The target was an archaeal GIY-YIG nuclease family protein, or possibly one domain of it: MSEKKQKVERNYFRYTLKRGNKIVYFGITNNLKRRVSEHKQVGLKFTSMSKIGPAVSRQSALNWERSSKKKYKKSHKGELPEYSNR

The starting binder was a nanobody: QVQLQESGGGLVQAGDSLRLSCAASGRILSVLDMGWFRQAPGKEREFVAGISRSGGSTHYADFVKGRFTISRDNVKNTVYLQMNSLKPEDTAVYYCAAMLGERSFSNEDDYIYWGQGTQVTVSS

Modelled complex:
């Protein structure tokens, strides 16, 4: 595949929110600073946000989020993190 | 926690209009994309309409065909669904829902906050 083919934009960040060492949210965004502010405005309580690797495509970030939620459920009796929905 | 409450449902005749409202707790709708979903008895819940947090972008399910309009008033912290030319097939419980931006309006799994629903019944 030629590297001159149509470029997929890699501007999405994957992240977790934690309270202490406990993951409370898996998420994606194209702007981490704005997203932190949004989480605080809606009332989430967390001590840190951790970026996961480099920026990736939107679809790759969505795939990661889905996979991370599935893995979390397997190790937590089918429960999602406190603030995650699905 | 964000809490959403729908209102405005009821029983109407085919061809009538209804306006649904979705009020949010606190002043937080300005940071959330919003959507309306509906669920008829025995069917899966389906996307109806979505609107970005600024109101600058909207998306509608194909079955809407221009009959419904989603809008928002961030001063009143409320989202609306204006439903015109109602058909018996529109009979369902309508839910408003909210999510963070940068996601698909039509993907139910991306919506974090959900209202309890309001019944719309359209008789022939």
């Amino acid at each position: 595949m030629s590297e001159k083919k149509q470029k997929v934009e890699r501007n999405y960040f994957r992240y977790t929110l934690k309270r202490g060492n406990k993951i409370v949210y898996f998420g994606i965004t194209n702007n981490l600073k704005r997203r932190v502010s949004e989480h605080k405005q809606v009332g989430l309580k967390f001590t840190s946000m951790s970026k996961i690797g480099p920026a990736v495509s939107r679809q790759s970030a969505l795939n990661w989020e889905r996979s991370s939620k599935k893995k979390y459920k397997k190790s937590h009796k089918g429960e999602l993190p406190e603030y995650s929905n699905r | 926690q964000v809490q959403l409450q729908e209102s405005g449902g009821g029983l109407v005749q085919a061809g009538d209009s209804l306006r649904l409202s979705c009020a949010a707790s606190g002043r937080i709708l300005s940071v959330l994309d919003m959507g309306w979903f509906r669920q008829a008895p025995g069917k899966e819940r389906e996307f109806v309409a979505g609107i970005s947090r600024s109101g600058g972008s909207t998306h509608y399910a194909d079955f809407v065909k221009g009959r419904f309009t989603i809008s928002r008033d961030n001063v009143k912290n409320t989202v609306y669904l204006q439903m015109n030319s109602l058909k018996p097939e529109d009979t369902a419980v309508y839910y408003c829902a909210a999510m963070l931006g940068e996601r698909s309006f039509s993907n139910e799994d991306d919506y974090i906050y959900w209202g309890q629903g309001t019944q719309v019944t359209v008789s022939s």

Residues are numbered sequentially along each chain, not by an antibody scheme. All structures and changes in binding came from prediction, not experiment.

The site centered on a target helix carrying the basic pair Arg34 and Arg35, followed by Glu38, Gln41 and Val42. The nanobody's first two binding loops, CDR1 and CDR2, met this helix, while CDR3 also reached the target's helical Arg58 and Glu65 and its C-terminal tail.

## Variant 1: positions 28 and 53

Tyrosine in place of Ile28 in CDR1, with glycine in place of Arg53 in CDR2, was computed to be unfavorable. Ile28 had rested against target Val42, and Arg53 had formed a salt bridge with target Glu38. No reliable pose emerged, and disturbing either contact could have been responsible.

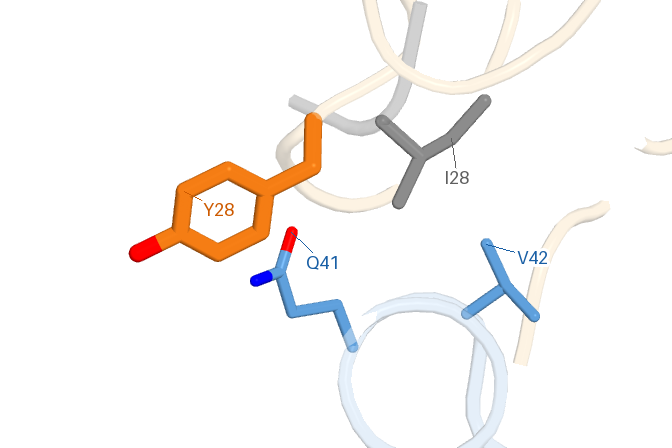
Tyrosine (orange) in place of Ile28 (gray), with target Gln41 and Val42 in blue. These views use one predicted model apiece and draw its polar contacts as dashes; a bond that most other predictions lack is treated as absent in the text.

## Variant 2: position 102

Tyrosine in place of Glu102 in CDR3 was strongly disfavored by the calculation. The glutamate had paired with target Arg34 and Arg35, lain against target Tyr12 and Asn30, and made a backbone hydrogen bond with target Arg58. The variant could not be placed confidently, plausibly because a neutral ring cannot balance two arginines.

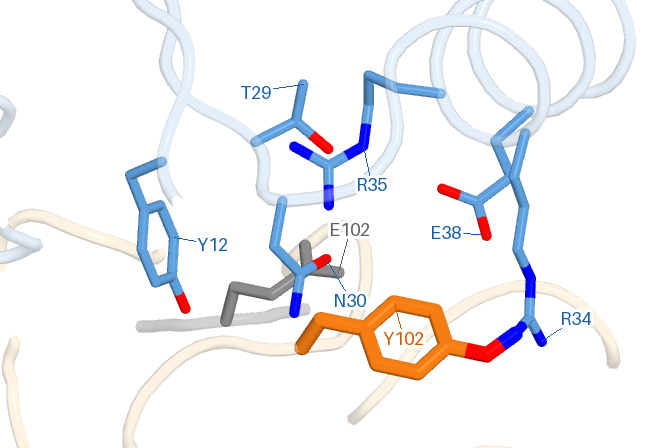
Tyrosine in place of Glu102, with target Tyr12, Asn30, Arg34 and Arg35.

## Variant 3: position 102

Proline in place of Glu102 came out behind in the prediction. Its pose was uncertain, but proline lacks the charge needed for the two salt bridges and may also have constrained the loop.

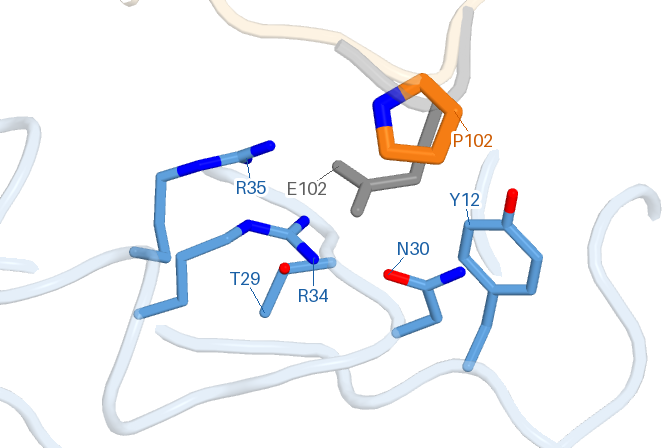
Proline in place of Glu102, near target Tyr12, Arg34 and Arg35.

## Variant 4: position 100

Phenylalanine in place of Leu100 in CDR3 was computed to be highly favorable. Leucine had touched only target Arg35, whereas the ring also reached target Tyr25, Glu38, His39, Val42 and Leu44. Binder Arg103 gained a hydrogen bond to target Tyr25. The broad aromatic face apparently filled a partly hydrophobic space that leucine had left open, and this variant became the working design.

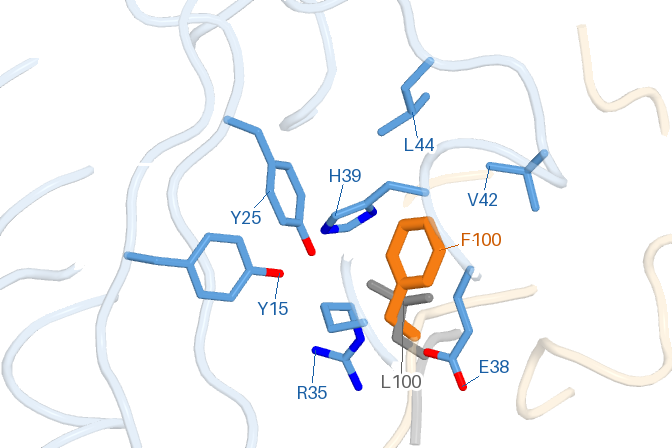
Phenylalanine in place of Leu100, among target Tyr25, Arg35, Glu38, His39, Val42 and Leu44.

## Variant 5: position 108

Arginine in place of Glu108 in CDR3 came out level with the working design in the prediction and was not kept. A salt bridge to target Arg86 disappeared with no lasting contact to replace it, suggesting that this pairing at the chain end contributed little.

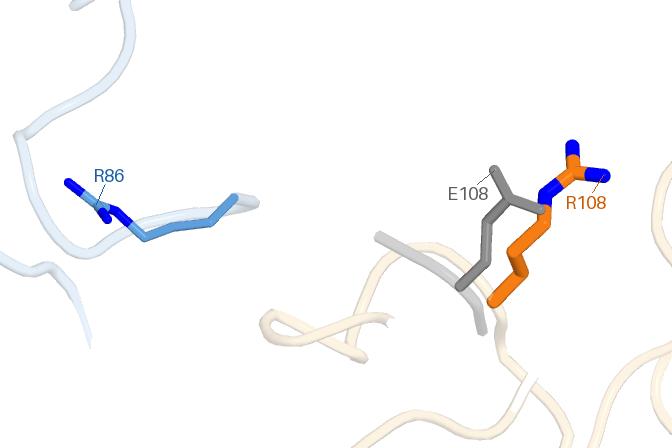
Arginine in place of Glu108, with target Arg86.

## Variant 6: position 103

Asparagine in place of Arg103 in CDR3 was expected to hurt severely. Arginine had supplied a salt bridge to target Glu65 and a hydrogen bond to target Tyr25, despite lying near the like charge of target Arg35. No dependable pose was found, probably because the short, neutral amide lacked both reach and charge.

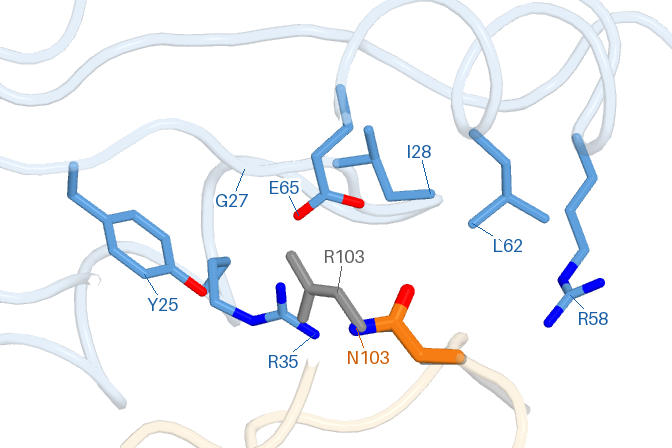
Asparagine in place of Arg103, with target Tyr25, Arg35, Arg58 and Glu65.

## Variant 7: positions 27 and 102

Proline in place of Arg27 in CDR1, combined with phenylalanine in place of Glu102, came out far behind in the prediction. Proline lost a backbone hydrogen bond to target Gln41. Phenylalanine lay against target Tyr12, Asn30 and Arg34 but gave up both salt bridges and the hydrogen bonds to target Thr29 and Arg58. Binder Gly101 also lost its backbone bond to target Arg35. Packing seemed a poor substitute for charge, although proline may have shared the cost.

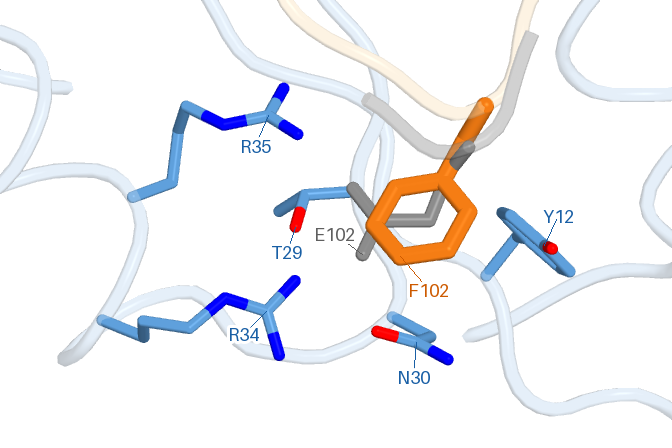
Phenylalanine in place of Glu102, with target Tyr12, Asn30, Arg34 and Arg35.

## Variant 8: positions 31 and 102

Lysine in place of Val31 in CDR1 and arginine in place of Glu102 were together heavily disfavored by the calculation. Valine had contacted target Glu38 and Gln41. The new pose was unreliable, but a positive charge facing target Arg34 and Arg35 was a likely source of repulsion.

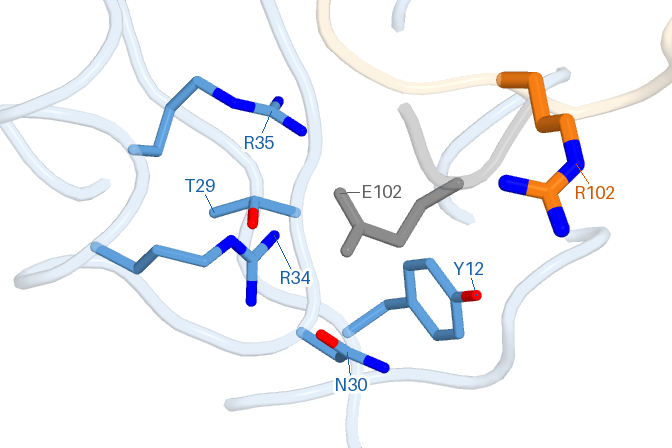
Arginine in place of Glu102, overlaid on the earlier pose beside target Arg34 and Arg35.

## Variant 9: positions 101 and 111

Two CDR3 substitutions, aspartate in place of Gly101 and tryptophan in place of Tyr111, were computed to be unfavorable. Aspartate added salt bridges to target Arg34 and Arg35 but approached the target's acidic Glu38, while tryptophan only grazed target Asn85. Binder Phe100 lost contact with target Leu44, and binder Arg103 its bond to target Tyr25. Repulsion and these losses may have outweighed the new pairings.

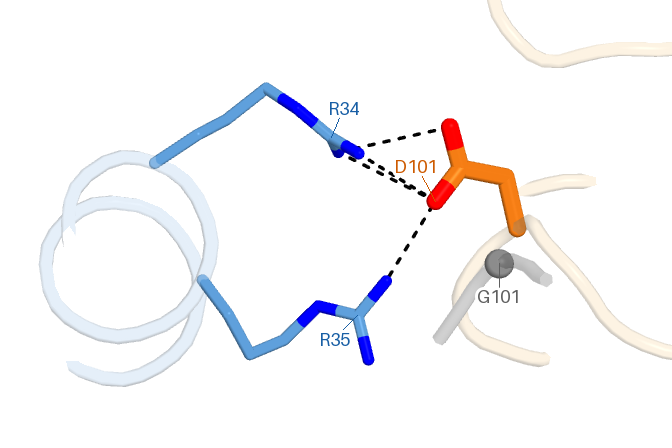
Aspartate in place of Gly101, with target Arg34 and Arg35.

## Variant 10: position 102

On its own, arginine in place of Glu102 was expected to hurt greatly. Again no pose could be trusted. Reversing the charge opposite the target's arginine pair was thus sufficient for a large predicted penalty, without the lysine at binder position 31.

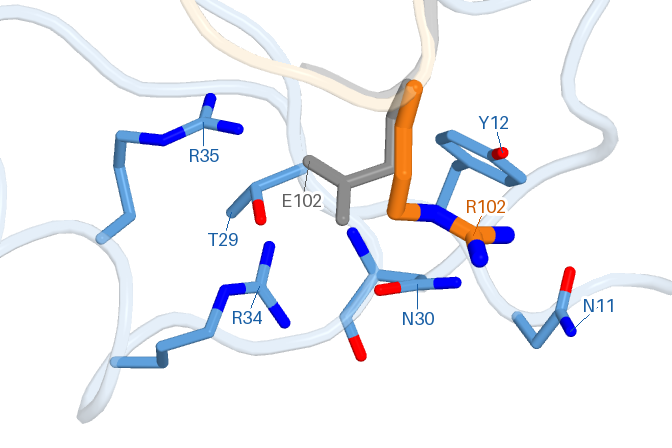
Arginine in place of Glu102, superimposed on the earlier pose with target Tyr12, Arg34 and Arg35.

## Variant 11: position 100

Tyrosine in place of Phe100 was computed to be about neutral, and phenylalanine stayed. Tyrosine hydrogen-bonded to target His39 but no longer packed against target Tyr25, Val42 or Leu44. The bonds from binder Arg27 to target Gln41 and binder Arg103 to target Tyr25 also lapsed, though Arg103 no longer crowded target Arg35. Gains and losses apparently cancelled.

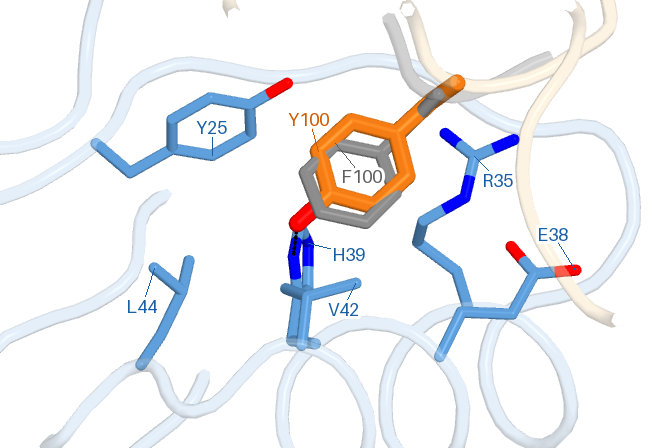
Tyrosine in place of Phe100, among target Tyr25, His39, Val42 and Leu44.

## Variant 12: positions 103 and 112

Asparagine in place of Arg103, now with glutamate in place of Ile112 in CDR3, came out behind in the prediction. Asparagine hydrogen-bonded to target Arg58 and glutamate to target Tyr25, and new contacts elsewhere included a salt bridge from binder Asp110 to target Arg58. These seemingly did not repay the lost bridge to target Glu65 or the separation of binder Phe100 from target Tyr25, Val42 and Leu44.

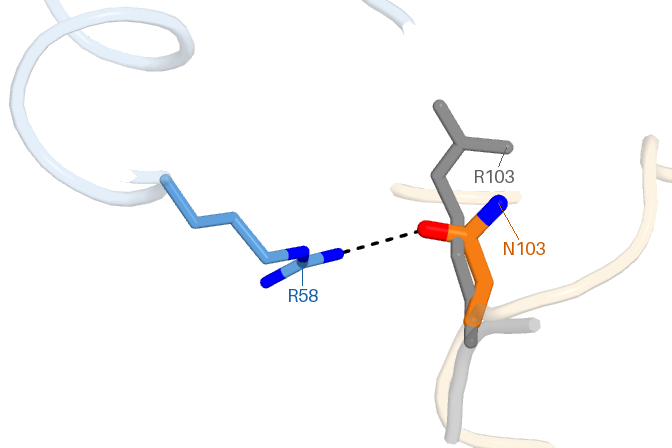
Asparagine in place of Arg103 near target Arg58, with the old binder laid onto the new pose.

## Variant 13: positions 111 and 113

Lysine in place of Tyr111 and methionine in place of Tyr113, late in CDR3, were sharply disfavored by the calculation. Tyr111 had only brushed target Asn85 and Arg86, and Tyr113 target Val42 and Leu44. Such faint contacts did not explain the loss of a reliable pose; the rings may instead have supported the loop's shape.

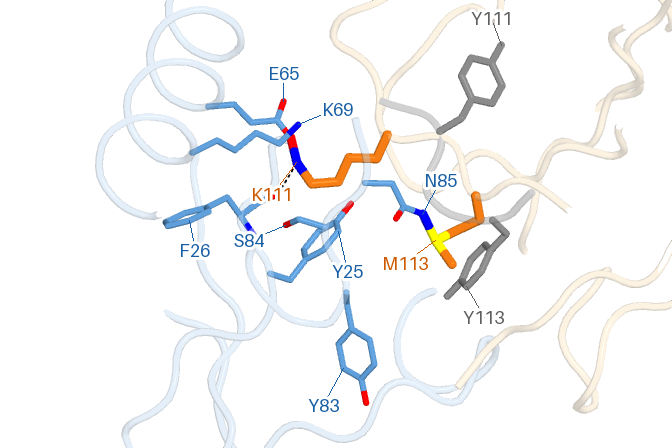
Lysine in place of Tyr111 and methionine in place of Tyr113, with target Tyr25, Glu65, Lys69 and Asn85.

## Variant 14: position 27

Glutamine in place of Arg27 was expected to make little difference and was not adopted. The hydrogen bond to target Gln41 persisted, consistent with a backbone contact that either flexible side chain could accommodate.

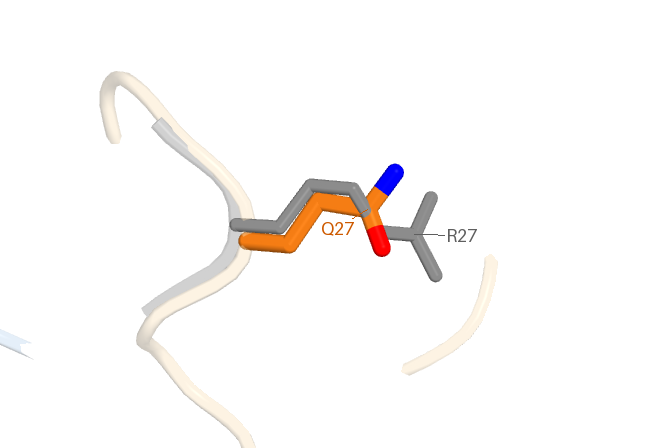
Glutamine in place of Arg27, with no target residue near enough to be drawn.

## Variant 15: positions 101 and 102

With tryptophan in place of Gly101 and serine in place of Glu102, the variant fell far behind in the prediction. Its placement was uncertain. Serine could not reproduce the salt bridges, and tryptophan may have crowded target Arg35, but the two effects were not separated.

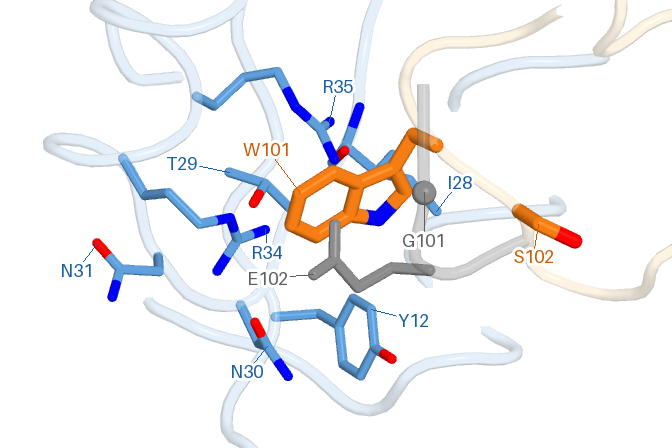
Tryptophan in place of Gly101 and serine in place of Glu102, overlaid on the earlier pose with target Tyr12, Arg34 and Arg35.

## Variant 16: positions 101 and 110

Alanine in place of Gly101 and threonine in place of Asp110, both in CDR3, were favored by the calculation and entered the working design. Alanine kept the backbone bond to target Arg35. Threonine removed a negative charge near target Glu65 and only skimmed that residue and target Lys69. Binder Arg103 gained packing against target Ile28 and Leu62 and a backbone bond with target Arg58, while binder Arg27 lost its bond to target Gln41. Reduced repulsion, a stiffer loop or both could account for the gain.

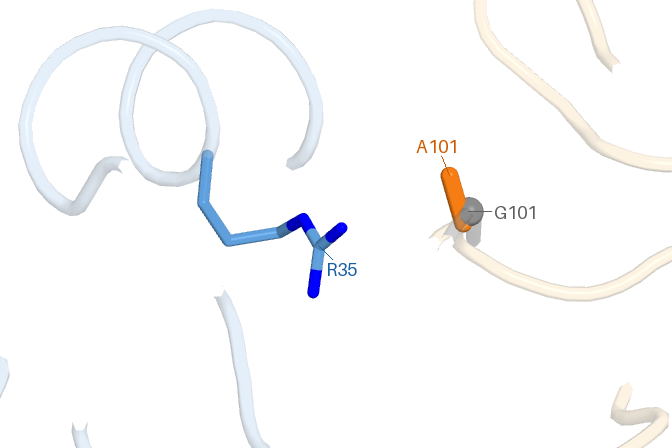
Alanine in place of Gly101, beside target Arg35.

## Variant 17: position 112

Tryptophan in place of Ile112 was expected to hurt relative to the new working design. Where isoleucine had made only glancing contacts, the indole packed against target Tyr25, Glu82, Tyr83 and Ser84, and binder Arg27 regained its bond to target Gln41. These added contacts left the result unexplained.

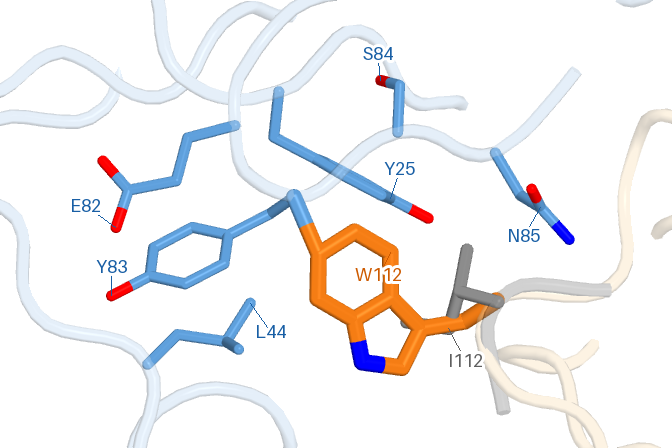
Tryptophan in place of Ile112, with target Tyr25, Glu82, Tyr83 and Ser84.

## Variant 18: positions 32 and 110

Isoleucine in place of Leu32 in CDR1, with tryptophan in place of Thr110, was computed to be very unfavorable. Isoleucine lost leucine's contact with target Val42, while tryptophan lay against target Leu62, Glu65 and Arg66. Binder Tyr111 gained a backbone bond with target Asn85, but binder Arg103 lost its own with target Arg58. Either the missing CDR1 packing or displacement of CDR3 by the large ring could have been responsible.

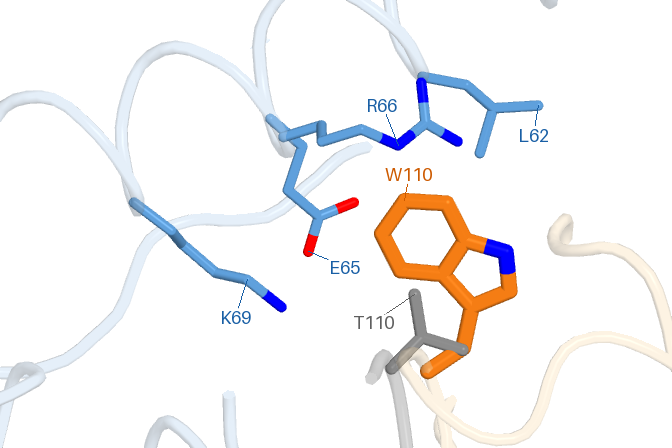
Tryptophan in place of Thr110, with target Leu62, Glu65, Arg66 and Lys69.

## The resulting design

The best design was variant 16, carrying Phe100, Ala101 and Thr110: QVQLQESGGGLVQAGDSLRLSCAASGRILSVLDMGWFRQAPGKEREFVAGISRSGGSTHYADFVKGRFTISRDNVKNTVYLQMNSLKPEDTAVYYCAAMFAERSFSNEDTYIYWGQGTQVTVSS

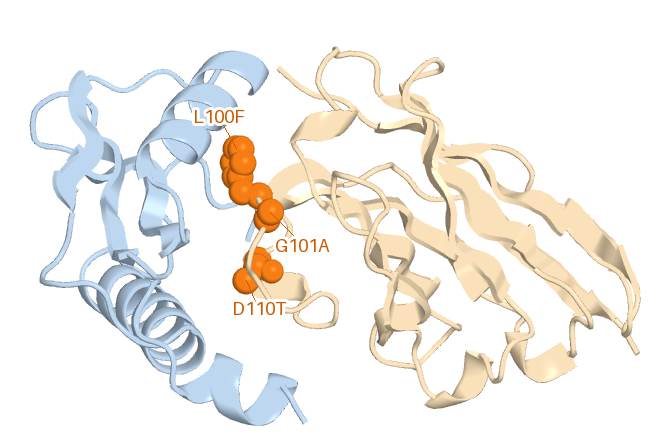
The final complex, with the target pale blue, the binder pale orange and side chains differing from the start as orange spheres.

This design came out far ahead of the start in the prediction, with a moderately confident interface carried mainly by binder positions 100 to 103. The predictions favored an aromatic ring at 100, either phenylalanine or tyrosine, against the target helix around His39. They favored glutamate at 102, facing target Arg34 and Arg35, and the long, positive arginine at 103, reaching target Glu65. A small alanine at 101 and a neutral threonine at 110 were favored as a pair, while binder Leu32 and Arg53 maintained flanking contacts with target Val42 and Glu38.

The calculations argued most consistently against removing or reversing the charge at binder position 102. They also discouraged asparagine at 103, tryptophan at 112 and replacing Tyr111 and Tyr113 together. Extra bulk or additional salt bridges brought no predicted benefit in variants that lost contacts made by the central CDR3 residues.